Researcher: The starting design is a nanobody against UDP-N-acetylglucosamine diphosphorylase.

Target sequence: MKYSEYQEKESERKRIAIAHLENGVDFADISSVYIDETVQIGAGTFIGPCVTLEGDTVIGANAKIYQNTRIRDSVIGDGVEIQSSVVLESSIGEESRIGPFAYVRPGSEIGRNCKIGDFVEVKNSTFGDGSKSAHLTYIGDSDIGEDVNLGCGVVFVNYDGTHKFRSTIGDGVFIGCNSNIISPVRIDDGAYVAAGSTITQDIPEDALGVARAKQKNIEGWATRRGLYNKKKKQLQKTEVHGGEEQ

Starting binder: EVQLVESGGGVVQPGGSLRLSCAASGFNFRTLKMYWYRQAAGIERELIASISLINGIKYVDSVKGRFTISRDNSENTMYLQMNSLRAEDTGLYYCASSDHLKGGYPKPDDFYWGQGTLVTVSS

Predicted structure:
Amino acid sequence: MKYSEYQEKESERKRIAIAHLENGVDFADISSVYIDETVQIGAGTFIGPCVTLEGDTVIGANAKIYQNTRIRDSVIGDGVEIQSSVVLESSIGEESRIGPFAYVRPGSEIGRNCKIGDFVEVKNSTFGDGSKSAHLTYIGDSDIGEDVNLGCGVVFVNYDGTHKFRSTIGDGVFIGCNSNIISPVRIDDGAYVAAGSTITQDIPEDALGVARAKQKNIEGWATRRGLYNKKKKQLQKTEVHGGEEQ
Amino acid sequence: EVQLVESGGGVVQPGGSLRLSCAASGFNFRTLKMYWYRQAAGIERELIASISLINGIKYVDSVKGRFTISRDNSENTMYLQMNSLRAEDTGLYYCASSDHLKGGYPKPDDFYWGQGTLVTVSS
């Protein structure tokens, strides 16, 4: 690329950003944003530094798109907040909060007032109004109802090495942390999944799915093996009482 | 307001083809997810195809491979190309849309609907 061609691209980038500023979009740093000419942004929206907006993206009014966010070919509703995340070929309903460090992959439809938190990945899935997934979760090829709570570390296992499968989660479902959902399954309205479960069967309405080993405590095990044991410091006589050293 | 107007219905022989169109007006077409529903004699509408704002296409199994949904954002129009038509494809075909810029996760009660276009497949 010739320097003159680079300068032309920089002038066009700046022209596009200034046009949005003049239409009521607020910017932290116009020099660091990249906005395709096809992008639409509603008045009152804030754009942080190092934001890239691509393709046929539409962002509503009064949204907050914080630093280091990339959005491509997506619809972002009014009042949505996105922190340092990637959103591709998806829709996000009004007043939802995304990130930081979320990855919303193509085909995803996220409702209003949702939470997609840190290190959450959503792929080709629907995520109903008011539903929350706050940390470290993979939501792939799944239809999630309204007011669902996905615990930290939940995984929708949508691939068996050959085929992909789809799961359905009803309204008001609670899925405990570090549960694996082996698609395809249907978890009906109001069901609960106990933390640490691996679910391979449908769960009926209002039921509790439990699929984890029963805990057993083996007392004294670490001491008998001579493994790490900080209690040895407490068994030594202190230098204060007898002048002994630890 | 969003208005949806279907066209292209008619009478066709089994094995024939029809192309339905749905012209949208009122809102920003780029924020709309678009749907085709059909209603055979009776009262239940059936979703048969949908196309998201961005390349997300879904079909019901009974039309897969025979029907093709597409959209043209510059013309604010969605299409349904129907090939290899069968008698069971007879019915009233509705265009529907949901606006993903405003409101929450789309539900049929919140869709904008057209008035429908009749497709008759008869020998």
């Amino acid at each position: 690329m010739k320097y003159s061609e680079y300068q032309e691209k920089e002038s066009e980038r700046k022209r596009i950003a200034i046009a949005h500023l003049e239409n009521g979009v607020d910017f932290a740093d116009i020099s660091s944003v990249y906005i395709d000419e096809t992008v639409q942004i509603g008045a009152g929206t804030f754009i942080g530094p190092c934001v890239t907006l691509e393709g046929d993206t539409v962002i509503g009014a009064n949204a907050k798109i914080y630093q280091n966010t990339r959005i491509r070919d997506s619809v972002i509703g009014d009042g949505v907040e996105i922190q340092s995340s990637v959103v591709l070929e998806s829709s996000i309903g009004e007043e939802s909060r995304i990130g930081p460090f979320a990855y919303v992959r193509p085909g995803s439809e996220i409702g209003r007032n949702c939470k997609i938190g840190d290190f959450v990945e959503v792929k080709n899935s629907t995520f109903g109004d008011g539903s929350k997934s706050a940390h470290l979760t993979y939501i792939g090829d799944s239809d999630i109802g309204e007011d669902v709570n996905l615990g930290c570390g939940v995984v929708f296992v949508n691939y068996d090495g050959t085929h992909k499968f789809r799961s359905t989660i009803g309204d008001g479902v609670f899925i405990g942390c570090n549960s694996n959902i082996i698609s395809p399954v249907r978890i009906d309205d109001g069901a609960y999944v106990a933390a640490g479960s691996t679910i391979t069967q449908d769960i009926p309405e209002d039921a509790l799915g439990v699929a984890r080993a029963k805990q057993k405590n083996i007392e004294g095990w670490a001491t008998r093996r001579g493994l790490y044991n900080k209690k040895k410091k407490q068994l030594q006589k202190t230098e204060v009482h007898g002048g002994e050293e630890q | 307001e969003v208005q949806l107007v279907e066209s292209g219905g008619g009478v066709v022989q089994p094995g024939g083809s029809l192309r339905l169109s749905c012209a949208a007006s009122g809102f920003n077409f780029r924020t709309l997810k678009m749907y085709w529903y059909r209603q055979a004699a009776g009262i239940e509408r059936e979703l048969i195809a949908s196309i998201s704002l961005i390349n997300g296409i879904k079909y019901v199994d009974s039309v897969k491979g025979r029907f093709t949904i597409s959209r043209d954002n510059s013309e604010n129009t969605m299409y349904l190309q129907m090939n290899s038509l069968r008698a069971e494809d007879t019915g009233l075909y509705y265009c529907a849309s949901s606006d993903h810029l405003k409101g929450g996760y789309p539900k049929p009660d919140d869709f904008y609907w057209g008035q429908g276009t009749l497709v008759t497949v008869s020998s």

How does it sit on the target?

Modeller: All structures and binding outcomes here come from computational prediction, not measurement. Numbering is sequential along each chain, with no antibody scheme.

The binder's Thr31, Leu53 and Leu101, one from each CDR loop, gather around target Val75. In CDR1, Asn28 hydrogen-bonds to target Gln40, Arg30 lies against target Asp56 and Val58, and Lys33 pairs with target Glu109. In CDR2, Ile54 rests on target Glu89, while in CDR3, Lys107 forms a salt bridge with target Glu146. This is our first template, the best design so far, on which each candidate is built.

Researcher: How would Gly104→Glu change the interaction with the target?

Modeller: It is predicted to weaken it. This CDR3 glycine only grazes target Gly111, Arg112 and Asp129, and with glutamate the binder has no reliable placement. The loop may need glycine's flexibility, or target Asp129 may repel the acid.

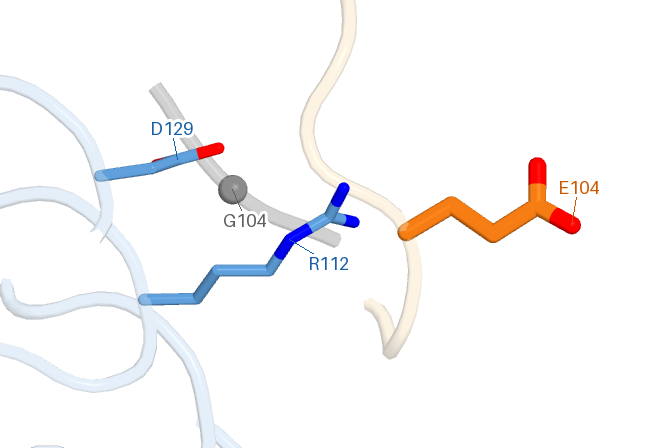
Gly104→Glu laid onto the template's pose near target Arg112 and Asp129, with the old residue gray, the new one orange and target residues blue. In every panel, a dashed line is a polar contact in that particular model; the text goes by what most predictions agree on, which may be fewer bonds.

Researcher: Claim: the Lys33→Asp candidate and the template are predicted to bind about equally. True or false?

Modeller: False; the candidate is predicted to bind worse. Binder Lys33 makes a salt bridge with target Glu109. The candidate's pose is uncertain, but replacing that attraction with two neighbouring negative charges is a plausible cause.

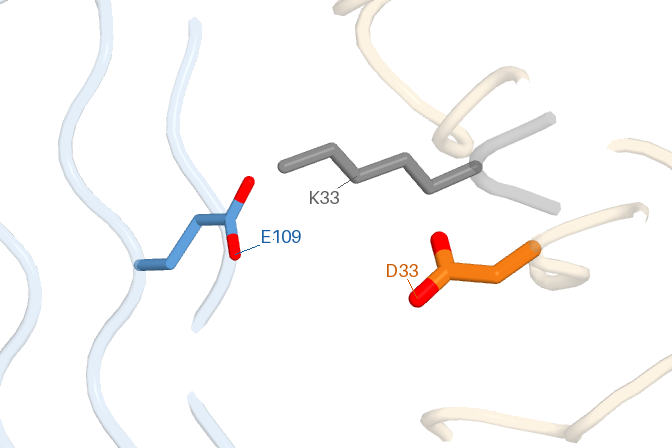
Lys33→Asp beside target Glu109.

Researcher: If we introduced Leu101→Tyr, should we expect the binder to improve?

Modeller: No, expect a decline. The CDR3 leucine sits against target Val75, a good nonpolar match. No dependable pose emerges with tyrosine, whose larger, rigid ring may not fit the same space.

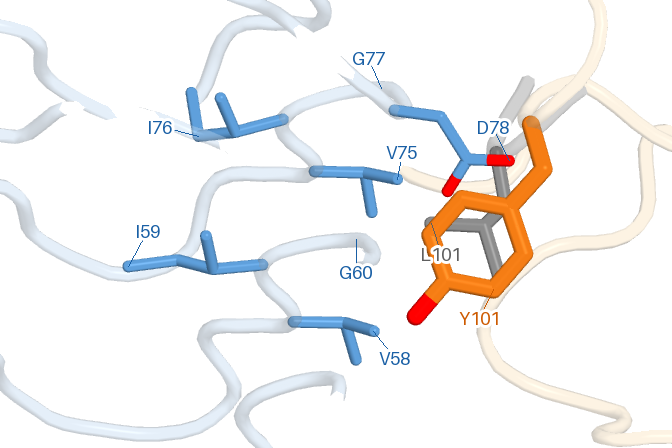
Leu101→Tyr among target Val58, Gly60, Val75 and Asp78.

Researcher: What is your verdict on His100→Val: a help, a hindrance, or neither?

Modeller: A predicted help, and it enters the template. Histidine hydrogen-bonds to target Ser91, whereas valine nestles against both that serine and target Val75. Extending the nonpolar cluster seems worth more than the hydrogen bond.

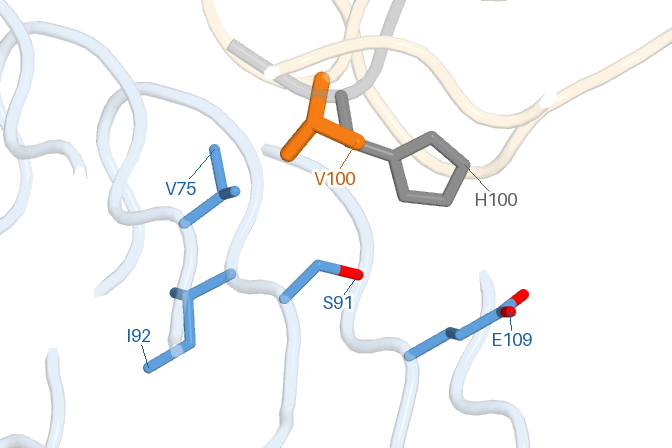
His100→Val with target Val75, Ser91, Ile92 and Glu109.

Researcher: Does Asn28→Ser/Lys107→His strengthen or weaken the complex?

Modeller: It greatly weakens the modelled complex. In the template, binder Asn28 bonds to target Gln40, and binder Lys107 pairs with target Asp129 and Glu146, despite the target's positive Arg112 nearby. Serine is shorter and histidine mostly uncharged, so both sites could suffer. The candidate cannot be placed with confidence, and the blame cannot be divided.

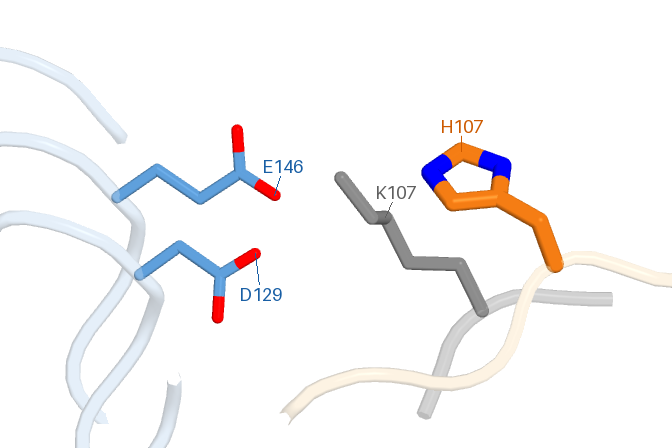
Lys107→His near target Asp129 and Glu146.

Researcher: Is Gly56→Arg/Tyr105→Gly expected to enhance or reduce affinity?

Modeller: It is expected to enhance it, and both changes carry forward. Gly56 in CDR2 has no lasting contact. Arginine there reaches the target's Asp143 for a salt bridge, hydrogen-bonds to its Asn124 and Gly107 backbone, and lies along its Glu109 and Thr126, though close to its like-charged Arg166.

Binder Tyr105 gives up packing with target Thr126 and Gly128 and a backbone bond to target Asp129, leaving a glycine that skims target Arg112. Elsewhere, binder Gly103 gains a backbone bond to that arginine, while binder Arg30 loses some contacts. The new arginine is a tempting explanation, but neither change appears alone.

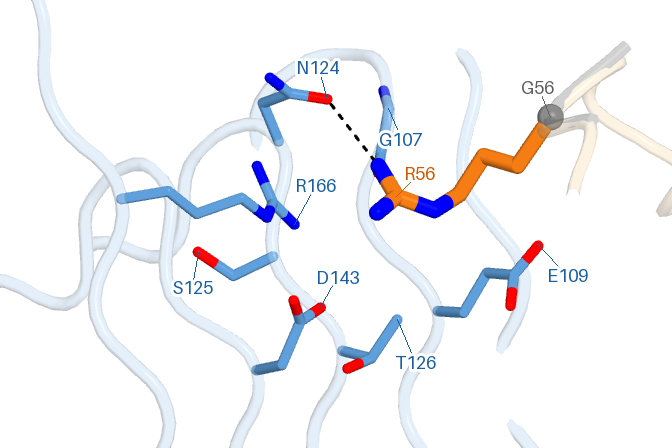
Gly56→Arg, with the old binder laid onto the new pose, near target Gly107, Glu109, Asn124, Thr126, Asp143 and Arg166.

Researcher: What would Gly103→Ser do to the interaction?

Modeller: It would weaken it, by the prediction. Serine keeps the backbone bond to target Arg112. Binder Leu101 comes away from target Gly60, while binder Arg30 regains a bond to the backbone of target Thr38. These small shifts don't clearly explain the decline.

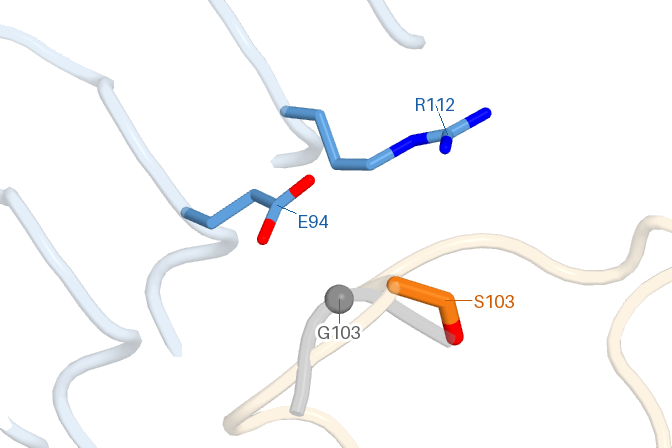
Gly103→Ser beside target Glu94 and Arg112.

Researcher: True or false: Lys33→Tyr/Leu53→Val leaves predicted binding about the same?

Modeller: False; the candidate is predicted to bind far better and becomes the template. Binder Lys33 by now only brushes target Glu109, as does tyrosine. Valine at binder position 53 keeps leucine's contact with target Val75 but drops target Ser91.

Binder Val100 regains contact with target Val75, and binder Arg30 engages target Val58 and the Asp73 backbone, although polar links to target Glu109 and Arg112 go. Perhaps the smaller valine lets the loops settle closer, but the result belongs to the pair.

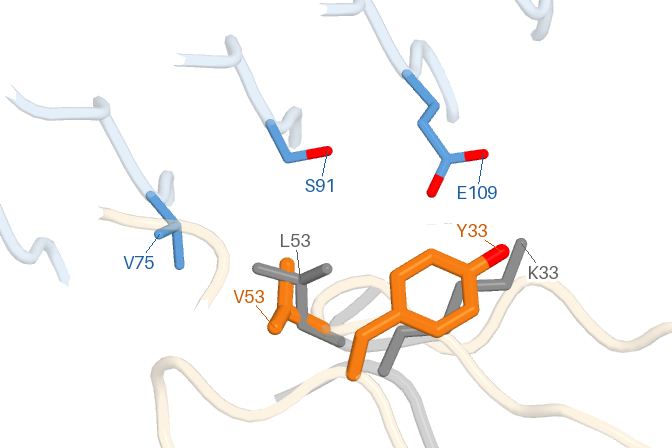
Lys33→Tyr/Leu53→Val with target Val75, Ser91 and Glu109.

Researcher: Should we expect an improvement from Ile54→Lys?

Modeller: No, expect a steep decline. This CDR2 isoleucine now rests against target Ser90, Gly107, Ser108 and Glu109. Lysine leaves that patch to bond with the backbone of target Asp73. New polar contacts appear elsewhere, but binder Lys107 and Asp109 both release target Arg112, suggesting that isoleucine's packing helps seat the whole binder.

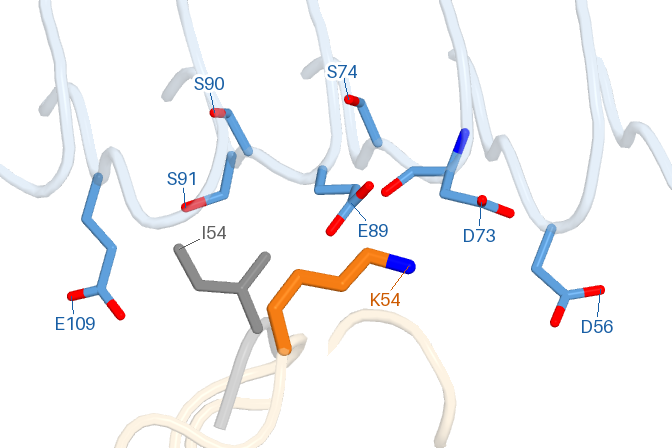
Ile54→Lys among target Asp73, Glu89, Ser90 and Glu109.

Researcher: Is Lys107→Gln a help, a hindrance, or neither?

Modeller: A large hindrance to predicted binding. The lysine has a salt bridge with target Glu146 and a backbone bond to target Arg112. Glutamine holds no stable contact, and binder Asp109 also loses its bridge to target Arg112. The positive charge probably anchors this stretch of CDR3.

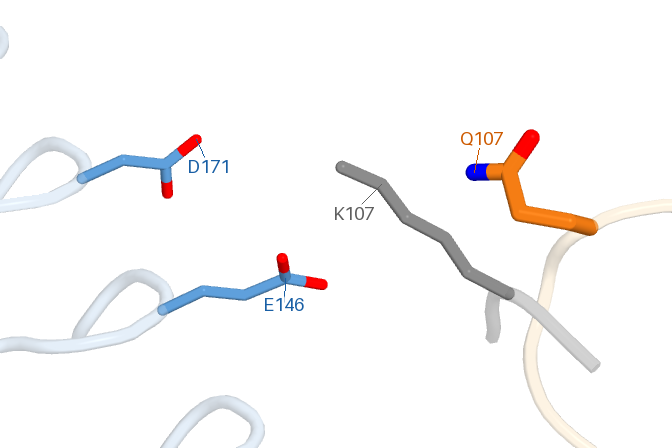
Lys107→Gln near target Glu146 and Asp171.

Researcher: Does Arg30→Gly/Ser52→Leu make the complex stronger or weaker?

Modeller: Much weaker, as modelled. Binder Arg30 forms a salt bridge with the target's Asp56, bonds to its Asp56 and Asp73 backbones, and leans on its Val58. Binder Ser52 hardly meets target Glu109. Glycine removes the arginine's reach and leucine may crowd the interface, but with paired changes and no trustworthy pose, both are inferences.

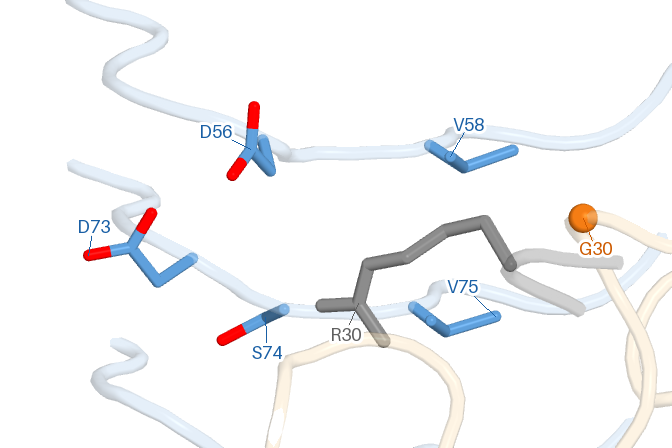
Arg30→Gly with target Asp56, Val58 and Asp73.

Researcher: Is Ile54→Arg expected to be affinity-enhancing or affinity-reducing?

Modeller: Expected to be strongly reducing. Arginine bonds to the target's Asp73 backbone and touches its Glu89 and Ser90, but abandons isoleucine's packing on its Gly107, Ser108 and Glu109. Binder Lys107 and Asp109 again lose target Arg112. Despite the nearby acids, long positive side chains seem ill suited here.

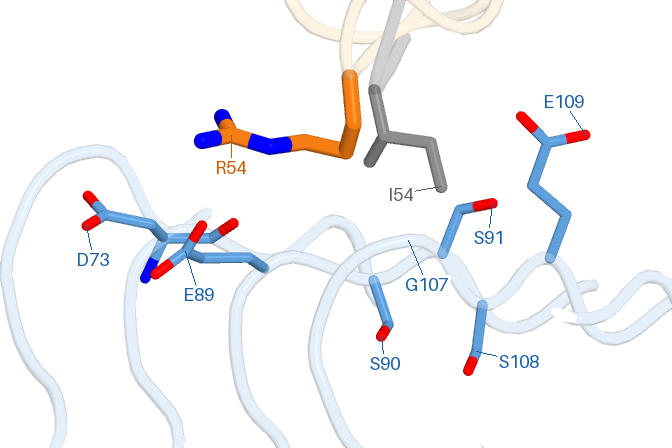
Ile54→Arg among target Asp73, Glu89, Ser90, Gly107, Ser108 and Glu109.

Researcher: How would Tyr33→Lys/Asn55→Asp alter the interaction?

Modeller: Predicted binding is about the same, so the template stays. Either residue at binder position 33 only skims target Glu109, and neither at 55 has a steady partner. Some CDR3 links to target Arg112 disappear without evident cost, so their loss alone may not explain other declines. The result also hints that binder Val53 matters more than Tyr33, although the extra change prevents a clean test.

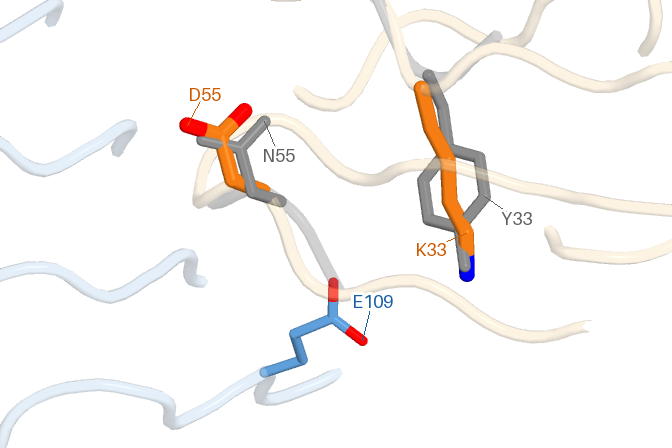
Tyr33→Lys/Asn55→Asp with target Glu109.

Researcher: Claim: Asn28→Thr/Gly103→Ser matches the template in predicted binding. True or false?

Modeller: False; it is predicted to bind far worse. Threonine loses asparagine's hydrogen bond to target Gln40, and serine loses glycine's backbone bonds to target Glu94 and Arg112. The serine alone is unfavorable on an earlier template, so it probably contributes; the threonine's share is unknown.

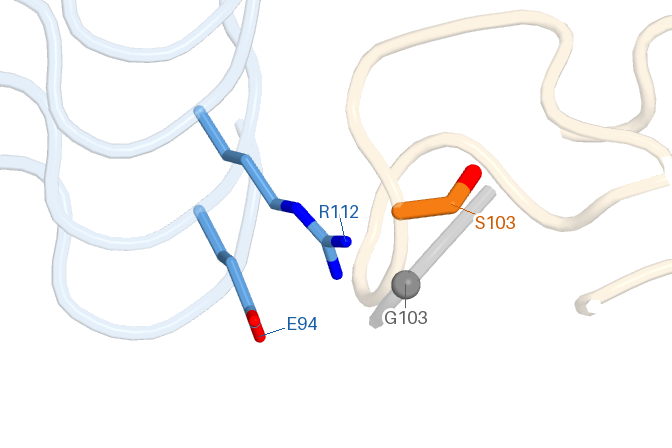
Gly103→Ser in the paired candidate, near target Glu94 and Arg112.

Researcher: If we introduced Lys102→Leu, should binding improve?

Modeller: No, expect it to fall. The CDR3 lysine sits at the fringe of target Asp78 and Glu94, where leucine finds no firm contact. Binder Leu101 also loses target Gly60 and its backbone bond with target Asp78. A greasy side chain likely offers this acidic edge little.

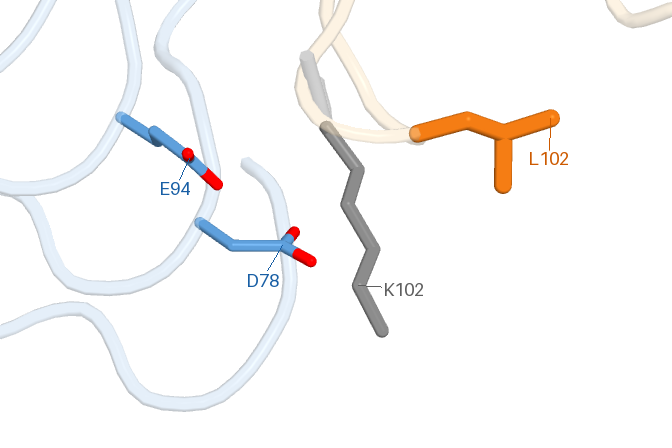
Lys102→Leu near target Asp78 and Glu94.

Researcher: And your verdict on Lys102→Arg: help, hindrance, or neither?

Modeller: A predicted hindrance. Arginine turns lysine's glancing contact into a salt bridge with target Asp78, but binder Arg56 leaves target Thr126, and binder Lys107 and Asp109 let go of target Arg112. Since leucine and arginine both do worse, charge alone doesn't account for the preference for lysine.

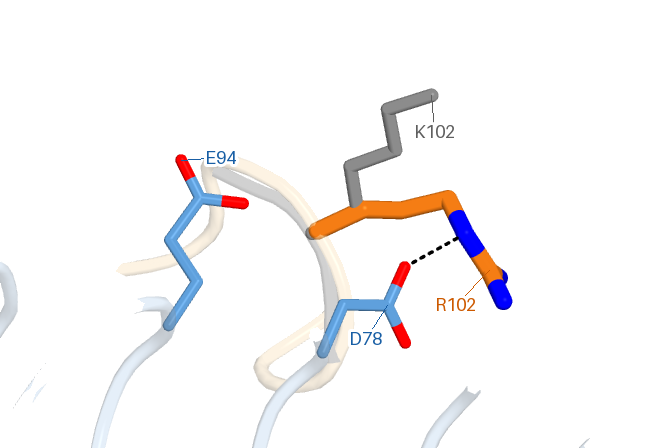
Lys102→Arg near target Asp78 and Glu94.

Researcher: Does Val53→Met/Val100→Leu strengthen or weaken the complex?

Modeller: It weakens it in the prediction. Both larger residues still touch target Val75, and methionine adds target Ser91. However, binder Leu101 trades target Val58 for Gly77 and loses its backbone bond with target Asp78. Extra bulk at either position may displace it.

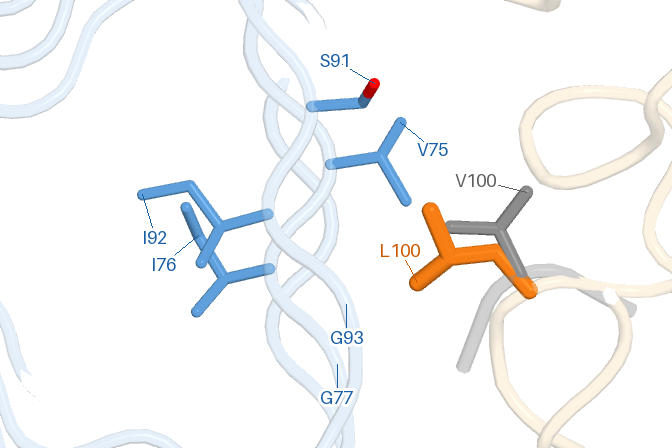
Val100→Leu among target Val75, Gly77, Ser91 and Ile92.

Researcher: Which design ranks best overall?

Modeller: The one carrying Lys33→Tyr/Leu53→Val/Gly56→Arg/His100→Val/Tyr105→Gly. It has a confidently modelled interface and is predicted to bind far better than the start.

Its sequence: EVQLVESGGGVVQPGGSLRLSCAASGFNFRTLYMYWYRQAAGIERELIASISVINRIKYVDSVKGRFTISRDNSENTMYLQMNSLRAEDTGLYYCASSDVLKGGGPKPDDFYWGQGTLVTVSS

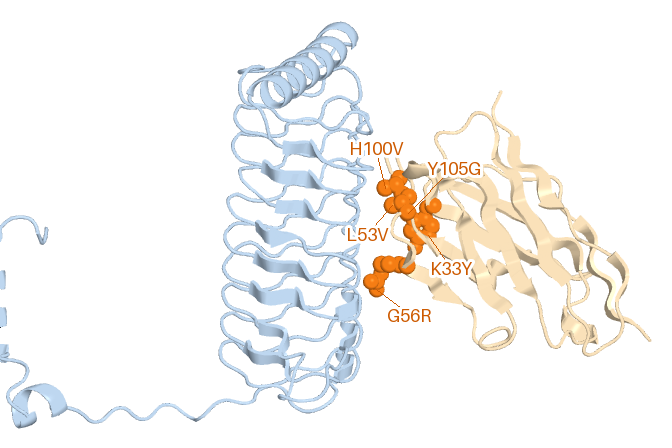
The whole final complex, with the target pale blue, the binder pale orange and side chains that differ from the start as orange spheres.

Researcher: What does this target want from a binder?

Modeller: The predictions favor a compact, largely nonpolar centre over target Val58 and Val75, formed by binder Thr31, Val53, Val100 and Leu101, with binder Ile54 packed alongside. Around it, they favor long positive side chains that reach particular acids: binder Arg30 to target Asp56, binder Arg56 to target Asp143, and binder Lys107 to target Glu146. Of these, only Lys107 is tested alone. Binder Asn28 adds a hydrogen bond to target Gln40, and CDR3 does best keeping Lys102, Gly103 and Gly104.

On the binder, the predictions argue against extra bulk in the centre, an acid at 33 or 104, a neutral replacement at 107, and lysine or arginine at 54. Even a new salt bridge can leave a design worse off, so judge each change by the contacts lost as well as those gained.